Side chains at the interface of a nanobody and ribosome-binding factor A

The target is ribosome-binding factor A from Cytophagales, a bacterial protein that helps the small ribosomal subunit mature.

Target sequence, possibly a single domain: MESKRQQKFSRLIQKELAEIFQREVPHLFGGAYISVSVVRVSPDLGLARVYLSVMMAKSNEGLLLEIRANTKTIRHLLAQRIKKQVRVIPELVFYLDDSAEYAAHIDKLFSNIEIPPADENEESSEEDEDDADSQ

Starting nanobody (VHH) sequence: QVQLVESGGGMVQPGGSLRLSCAASGFTFSSYYMSWVRRAPGKGPEWVSVISHDGGLTSYADSVEGRFTISRDNAKNTLYLQMNSLKPEDTALYYCARLQPTPFRAAPAYWGQGTQVTVSS

Co-folded model of the target and the binder:
């Protein structure tokens, strides 16, 4: 169970890493779109486990290996962005988010594409964010 | 509010060309990666192409690489897909999609109504 401090730190790391992947080093990863699904930090904030969602990669596993090979560069960029906000720059460990939750989210989004926009409040089309017990 | 409006679809013979456009409004267009997604009748969705926020990086599905070109004009808030050497299997409803930067998974968050492309006889 994560503390409020861990949760705030995780949100910061998540935001900054997504910006790094998309704006600072996208050229290192062959044009694949990389997003940060979730970050889990250790209680001492010294380690961050980073779960990635990827799109348009030739190989998800190959991309993960490439990201891991560039961990030092990515951590350096992260440090530059957050060093005045935090006392600790965490070590980073990267994983793929291949969860059933992600797959269900994608299925739900594309189910809505087949149905004409039904009503005036389009923002309600994505209310169901978690269906770990989906059939 | 975010709006994406696709246009440029139509009926074309195999080997032909079409240029799709997507007019974007309600957000800072130049801050987002954009994508084209298609869905053929009776099939699941397929990512067609992705373009970075400044247009410097592009990626394509294997099935369209070499035939399709994604581009954007950030001054006009418009995304394009030039489709050449069209095949019957390219027949689909084509959607313009905005990809979320953070804290979201790599998935479309907003898309338009779609524009139909039909490649036949």
């Amino acid at each position: 169970m994560e503390s409020k401090r861990q949760q705030k730190f995780s949100r910061l790391i998540q935001k900054e890493l997504a910006e790094i992947f998309q704006r600072e080093v996208p050229h290192l990863f062959g044009g694949a779109y990389i997003s940060v699904s979730v970050v889990r930090v250790s209680p001492d904030l010294g380690l961050a486990r980073v779960y990635l969602s990827v799109m348009m990669a030739k190989s998800n596993e190959g991309l993960l290996l490439e990201i891991r090979a560039n961990t030092k560069t990515i951590r350096h960029l992260l440090a530059q962005r957050i060093k005045k906000q935090v006392r600790v720059i965490p070590e980073l460990v990267f994983y793929l988010d291949d969860s059933a939750e992600y797959a269900a989210h994608i299925d739900k989004l594309f189910s809505n594409i087949e149905i004409p926009p039904a009503d005036e409040n389009e923002e309600s089309s994505e209310e169901d964010e978690d269906d770990a017990d989906s059939q | 509010q975010v709006q994406l409006v696709e246009s440029g679809g139509g009926m074309v013979q195999p080997g032909g060309s079409l240029r799709l456009s997507c007019a974007a409004s309600g957000f800072t267009f130049s801050s987002y990666y954009m994508s084209w997604v298609r869905r053929a009748p009776g099939k699941g969705p397929e990512w067609v192409s992705v373009i970075s926020h400044d247009g410097g990086l592009t990626s394509y599905a294997d099935s369209v690489e070499g035939r399709f070109t994604i581009s954007r004009d950030n001054a006009k808030n418009t995304l394009y897909l030039q489709m050449n050497s069209l095949k019957p299997e390219d027949t689909a409803l084509y959607y313009c999609a905005r990809l979320q930067p953070t804290p979201f998974r790599a998935a479309p968050a907003y898309w338009g109504q779609g524009t139909q492309v039909t490649v036949s006889s």

The site on the target spans a helical region (Q14, A18, Q22, R23, P26, H27), a loop (G30 to A32) and strands carrying Y33, S35, V36, S37 and M55. Target M56, D97 and E101 also belong to it. Both chains are numbered sequentially, without an antibody numbering scheme. All structures and outcomes here are computed predictions, untested by experiment.

In the starting model, binder Y33 in CDR1 lies against target Q22 and Y33. CDR2 meets target R23, P26 and M56, while CDR3 reaches across the strands. Each mutant is compared with the parent sequence, meaning the best design up to that point.

Mutant 1. Q100L/T102E probably impairs binding. In the parent's CDR3, Q100 makes a backbone hydrogen bond to target Y33, and T102 rests against target K15. Leucine removes a polar amide, and glutamate adds a negative charge that might seem to suit the lysine. However, the model cannot place this mutant reliably, so there is no evidence of a salt bridge, and neither mutation can be blamed separately.

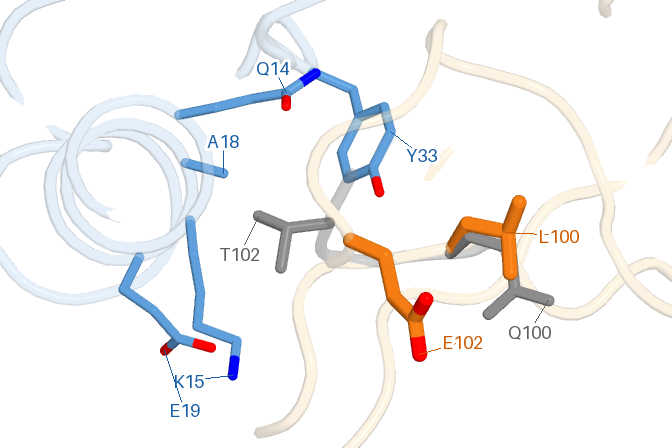
Q100L/T102E near target Q14, K15 and Y33, with old side chains in gray, new ones in orange and target residues in blue. Here and below, any dashes link polar atoms that lie close in one sampled model; the text goes by what most predictions agree on, which may be fewer bonds.

Mutant 2. The predicted outcome of L99I is a loss of binding. Binder L99, in CDR3, lies against target Y33 and M55, an aromatic ring and a flexible nonpolar side chain. Isoleucine is the same size and similarly hydrophobic, yet no dependable binding mode emerges. It branches closer to the backbone, so the inference is that this patch is sensitive to shape.

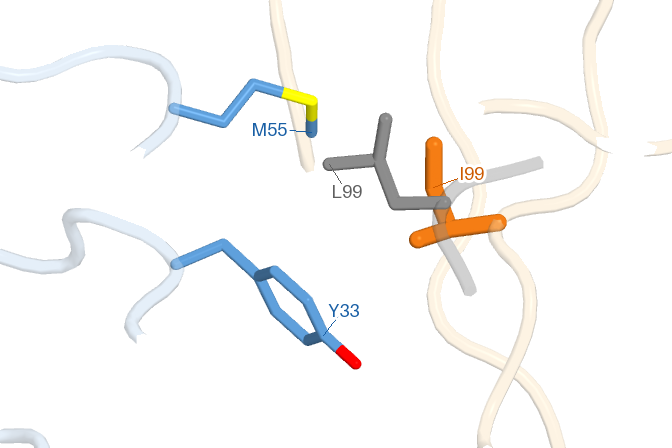
L99I beside target Y33 and M55.

Mutant 3. Modeling suggests that with L57W/L99P the binder loses affinity. The parent's L57, in CDR2, touches target P26, and tryptophan is much bulkier. Proline at 99 removes the leucine from target Y33 and M55 and restricts the backbone at the base of CDR3. Either could do harm, and the modeled complex is too uncertain to say which.

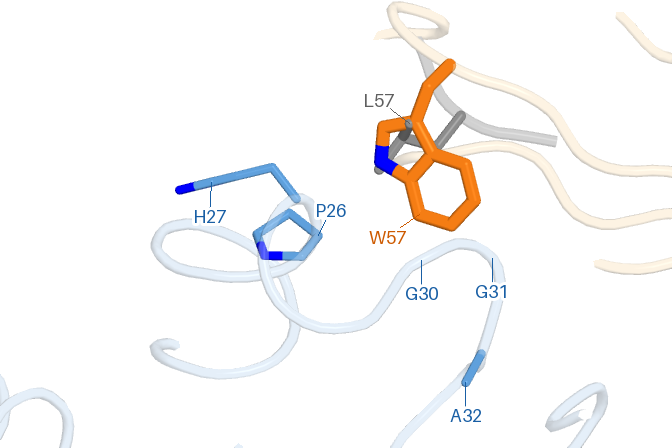
L57W near target P26, H27 and G31.

Mutant 4. The binder with H53N/S59K is a weaker predicted hit than the parent sequence. In CDR2, H53 lies against target R23, while S59 touches target M56 and hydrogen-bonds to its backbone. Asparagine offers less surface than the histidine ring, and lysine may be too long to replace serine's close-range bond. These remain guesses, since the mutant has no trustworthy pose. The starting sequence is still the parent.

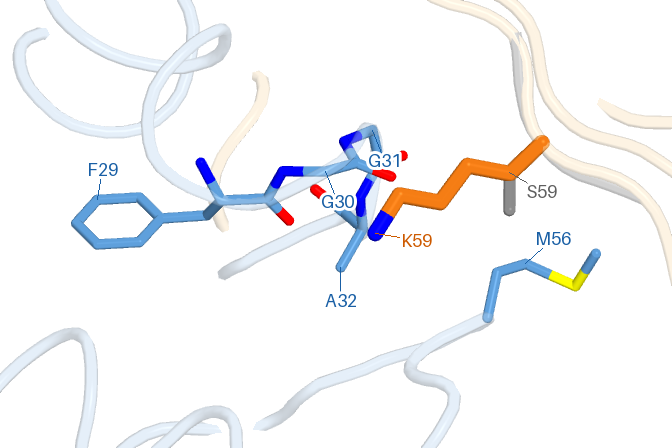
S59K laid onto the parent's pose, near target G31, A32 and M56.

Mutant 5. Binding with Y33W is predicted to improve. At this CDR1 position, tryptophan keeps the tyrosine's hydrogen bond to the backbone of target Q22 and its packing against target Q22 and Y33. It also reaches target P26, G31 and A32, and binder A106 gains a backbone hydrogen bond to target S53. The indole seems to fill more of the space between helix and loop while still supplying a hydrogen-bond donor. Y33W is carried forward.

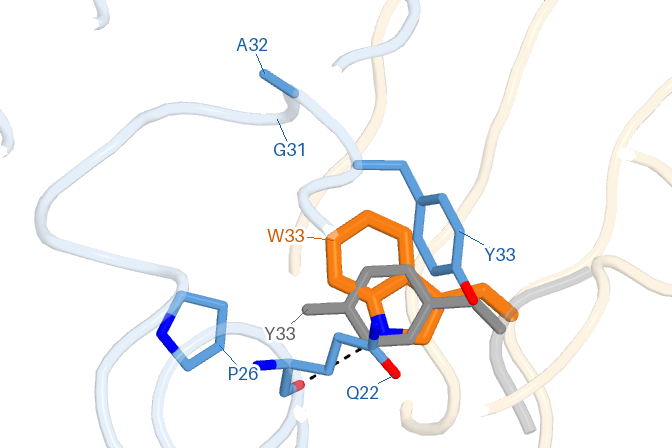
Binder Y33W among target Q22, P26, G31, A32 and Y33.

Mutant 6. W33M probably impairs binding severely. Methionine is hydrophobic, but it has neither a broad, flat face to cover target P26 and Y33 nor an NH group in its side chain for the backbone of target Q22. The model finds no convincing placement, which suggests that nonpolar character alone is insufficient here.

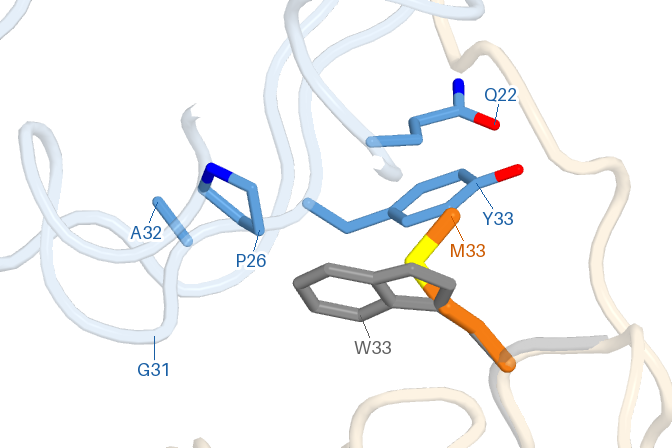
W33M laid onto the parent's pose, with target Q22, P26 and Y33.

Mutant 7. The computed outcome of L99E is a large loss of binding. Where leucine covers target Y33 and M55, glutamate would press a charge against a mostly nonpolar surface. Stripping water from a carboxylate without giving it a partner is costly. That is a plausible cause, although there is no reliable mutant structure to inspect.

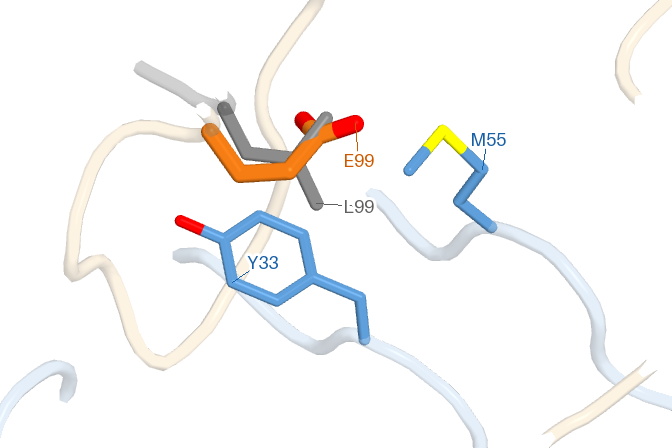
L99E laid onto the parent's pose, beside target Y33 and M55.

Mutant 8. Modeling suggests that L57W/R105M costs the binder affinity. W57 keeps leucine's contacts with target P26 and H27 but loses target G31, so the larger ring gains no new partner. In CDR3, M105 still touches target Y102 but gives up arginine's salt bridge with target D97 and its contact with target S37. The pose shifts, bringing binder V37 onto target F110 and ending the packing of binder A106 against target S53. Either mutation could be responsible, and neither is kept.

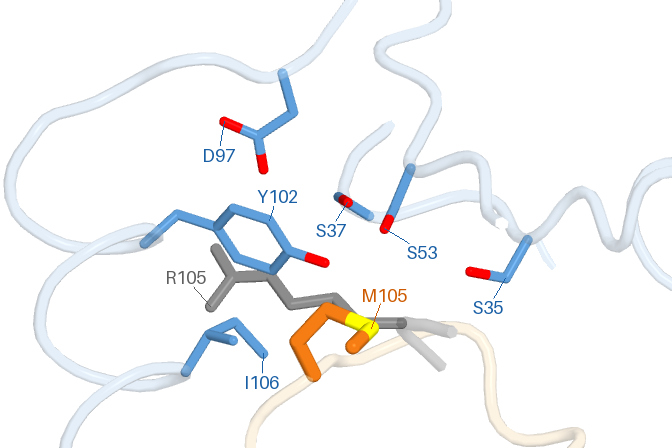
R105M near target S37, D97 and Y102.

Mutant 9. The binder with V50I/L99N is a far weaker predicted hit than the parent sequence. V50, in CDR2, touches target M56, and isoleucine only adds a carbon there. Asparagine replaces the leucine at target Y33 and M55 with a polar amide. No clear complex emerges. The earlier mutants at 99 make L99N the likelier cause, though this pair does not isolate it.

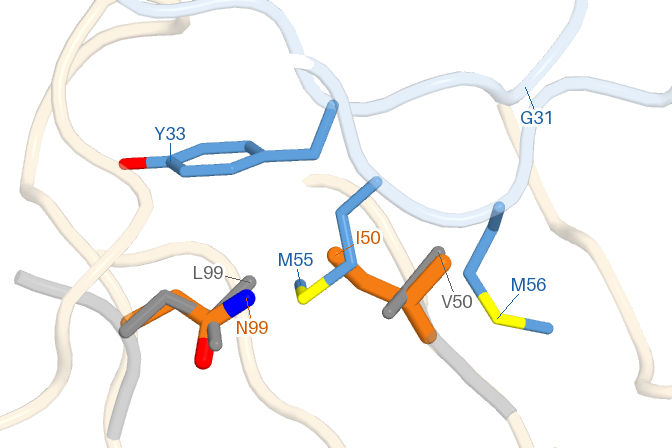
V50I/L99N laid onto the parent's pose, with target Y33, M55 and M56.

Mutant 10. Binding with H53Y/Q100E is expected to improve. Y53 lies against target R23, as histidine does, and adds a hydrogen bond to that residue's backbone, perhaps thanks to its longer reach. E100 retains the backbone hydrogen bond to target Y33. The binder shifts, separating its T102 from target A18 and its P103 from target Q14. The new bond may help, but the credit cannot be divided, and both mutations enter the parent sequence.

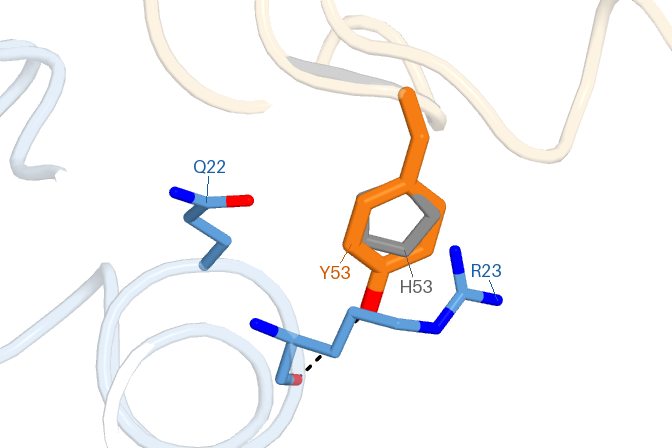
H53Y beside target Q22 and R23, with the old binder laid onto the new pose.

Mutant 11. R105W probably makes no real difference to binding. In the current parent, R105 has no stable partner on the target. Tryptophan reaches target S37, Y102 and H105, with a backbone hydrogen bond to the last. As the pose adjusts, binder T102 meets target A18 and binder F104 meets target Y102. The contacts do not explain why all this brings no gain, and the parent sequence stays as it is.

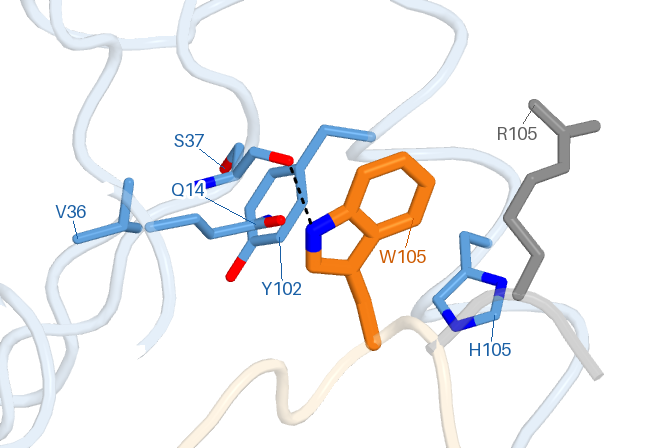
Binder R105W near target S37, Y102 and H105, with the old binder laid onto the new pose.

Mutant 12. The predicted outcome of V50I/R105Q is a gain in binding. Valine touches target M55 and M56, whereas isoleucine, in a shifted pose, touches target Y33 and M56. Glutamine at 105, like the arginine, makes no lasting contact, and binder W33 stops packing against target Q22. Isoleucine may fit the nonpolar patch better, but removing a charge could also matter. Both mutations are kept, and the tolerance of I50 adds to the suspicion of L99N in mutant 9.

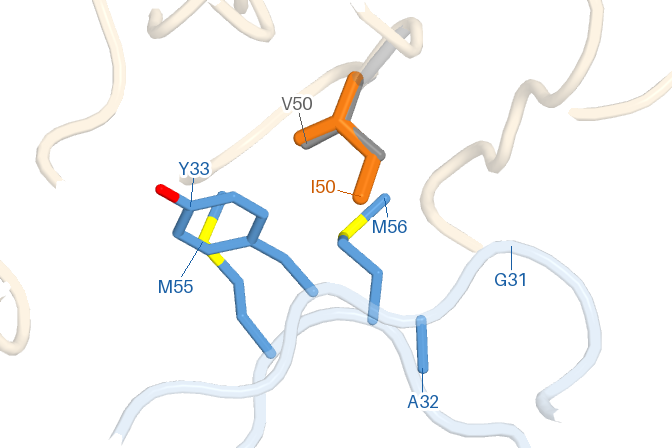
V50I near target Y33, M55 and M56, with the old binder laid onto the new pose.

Mutant 13. Modeling suggests that with P103G the binder gains affinity. Proline rests against target S35, while glycine forms a backbone-to-backbone hydrogen bond with target V36. Binder P101 also pairs with the V36 backbone, and trades its backbone hydrogen bond to target Q22 for packing. In the altered pose, binder W33 regains target Q22 but leaves A32, and binder Y53 loses its bond to the backbone of target R23. Glycine has the backbone NH and flexibility that proline lacks, which likely lets CDR3 align with the strand edge. P103G is carried forward.

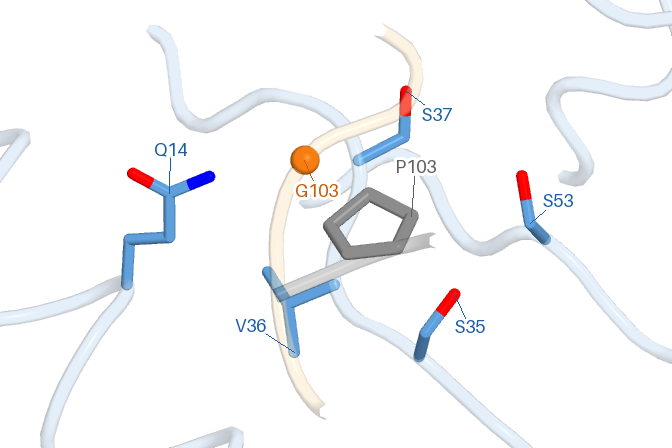
P103G beside target S35, V36 and S37.

Mutant 14. The binder with P101S/A107Y is a weaker predicted hit than the parent sequence. In CDR3, serine preserves proline's contact with target Q22 and its backbone pairing with target V36. Y107 reaches target I106, where alanine has no consistent contact, and binder W111 picks up target F110. These contacts do not account for the loss. Giving up proline's rigidity or accommodating a bulky tyrosine might carry a cost.

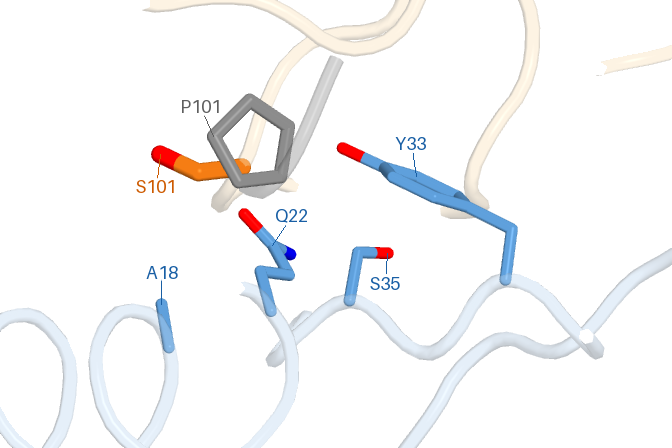
P101S near target A18, Q22, Y33 and S35.

Mutant 15. Binding with W33Q is predicted to worsen sharply. Tryptophan hydrogen-bonds to target Q22 and lies against target Q22, P26 and Y33, whereas glutamine only grazes Q22 and Y33. The binder moves, and its L99 loses target M55. As with methionine, a flexible chain appears unable to replace the ring, which may also help seat neighboring residues.

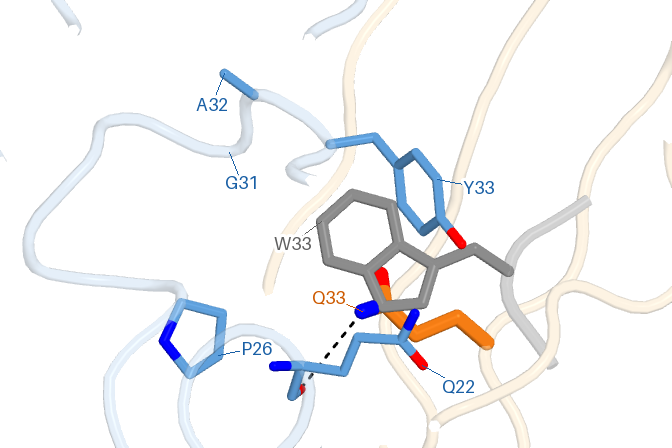
W33Q among target Q22, P26 and Y33.

The best design overall is mutant 13, which carries Y33W/V50I/H53Y/Q100E/P103G/R105Q. Its predicted binding is far better than that of the start, and its interface is modeled with confidence.

Final sequence: QVQLVESGGGMVQPGGSLRLSCAASGFTFSSYWMSWVRRAPGKGPEWVSIISYDGGLTSYADSVEGRFTISRDNAKNTLYLQMNSLKPEDTALYYCARLEPTGFQAAPAYWGQGTQVTVSS

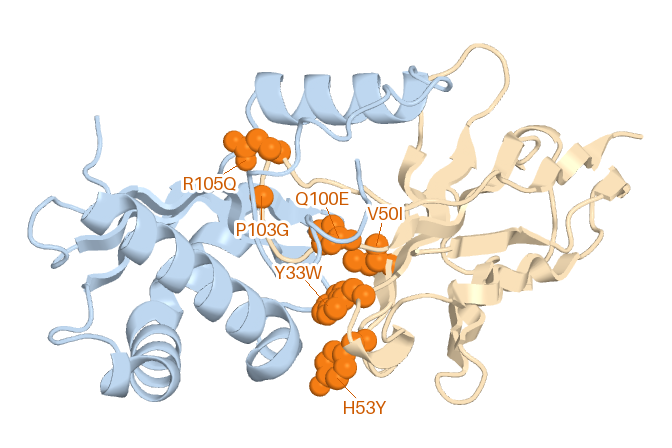
The final complex, with the target in pale blue, the binder in pale orange and side chains that differ from the start as orange spheres.

The predictions favor a binder that covers two neighboring target surfaces, one around Q22 and P26 and the other formed by Y33, M55 and M56. For the first, binder position 33 does best with a large aromatic hydrogen-bond donor: tryptophan beats tyrosine, while methionine and glutamine fall far short of it. For the second, position 99 favors leucine, with even isoleucine doing worse. Binder I50, S59 and framework W47 surround this patch, and L57 rests on target P26.

Along the target strand, the models favor backbone hydrogen bonds, from binder 100 to target Y33 and from binder P101 and G103 to target V36, with glycine preferred over proline at 103. Binder Y53 lies against target R23, though it, E100, I50 and Q105 are supported only as members of pairs. Position 105 appears tolerant in the later poses. The changes to avoid are losing the ring at 33, altering shape or polarity at 99, and adding bulk on the assumption that more contacts must mean better predicted binding.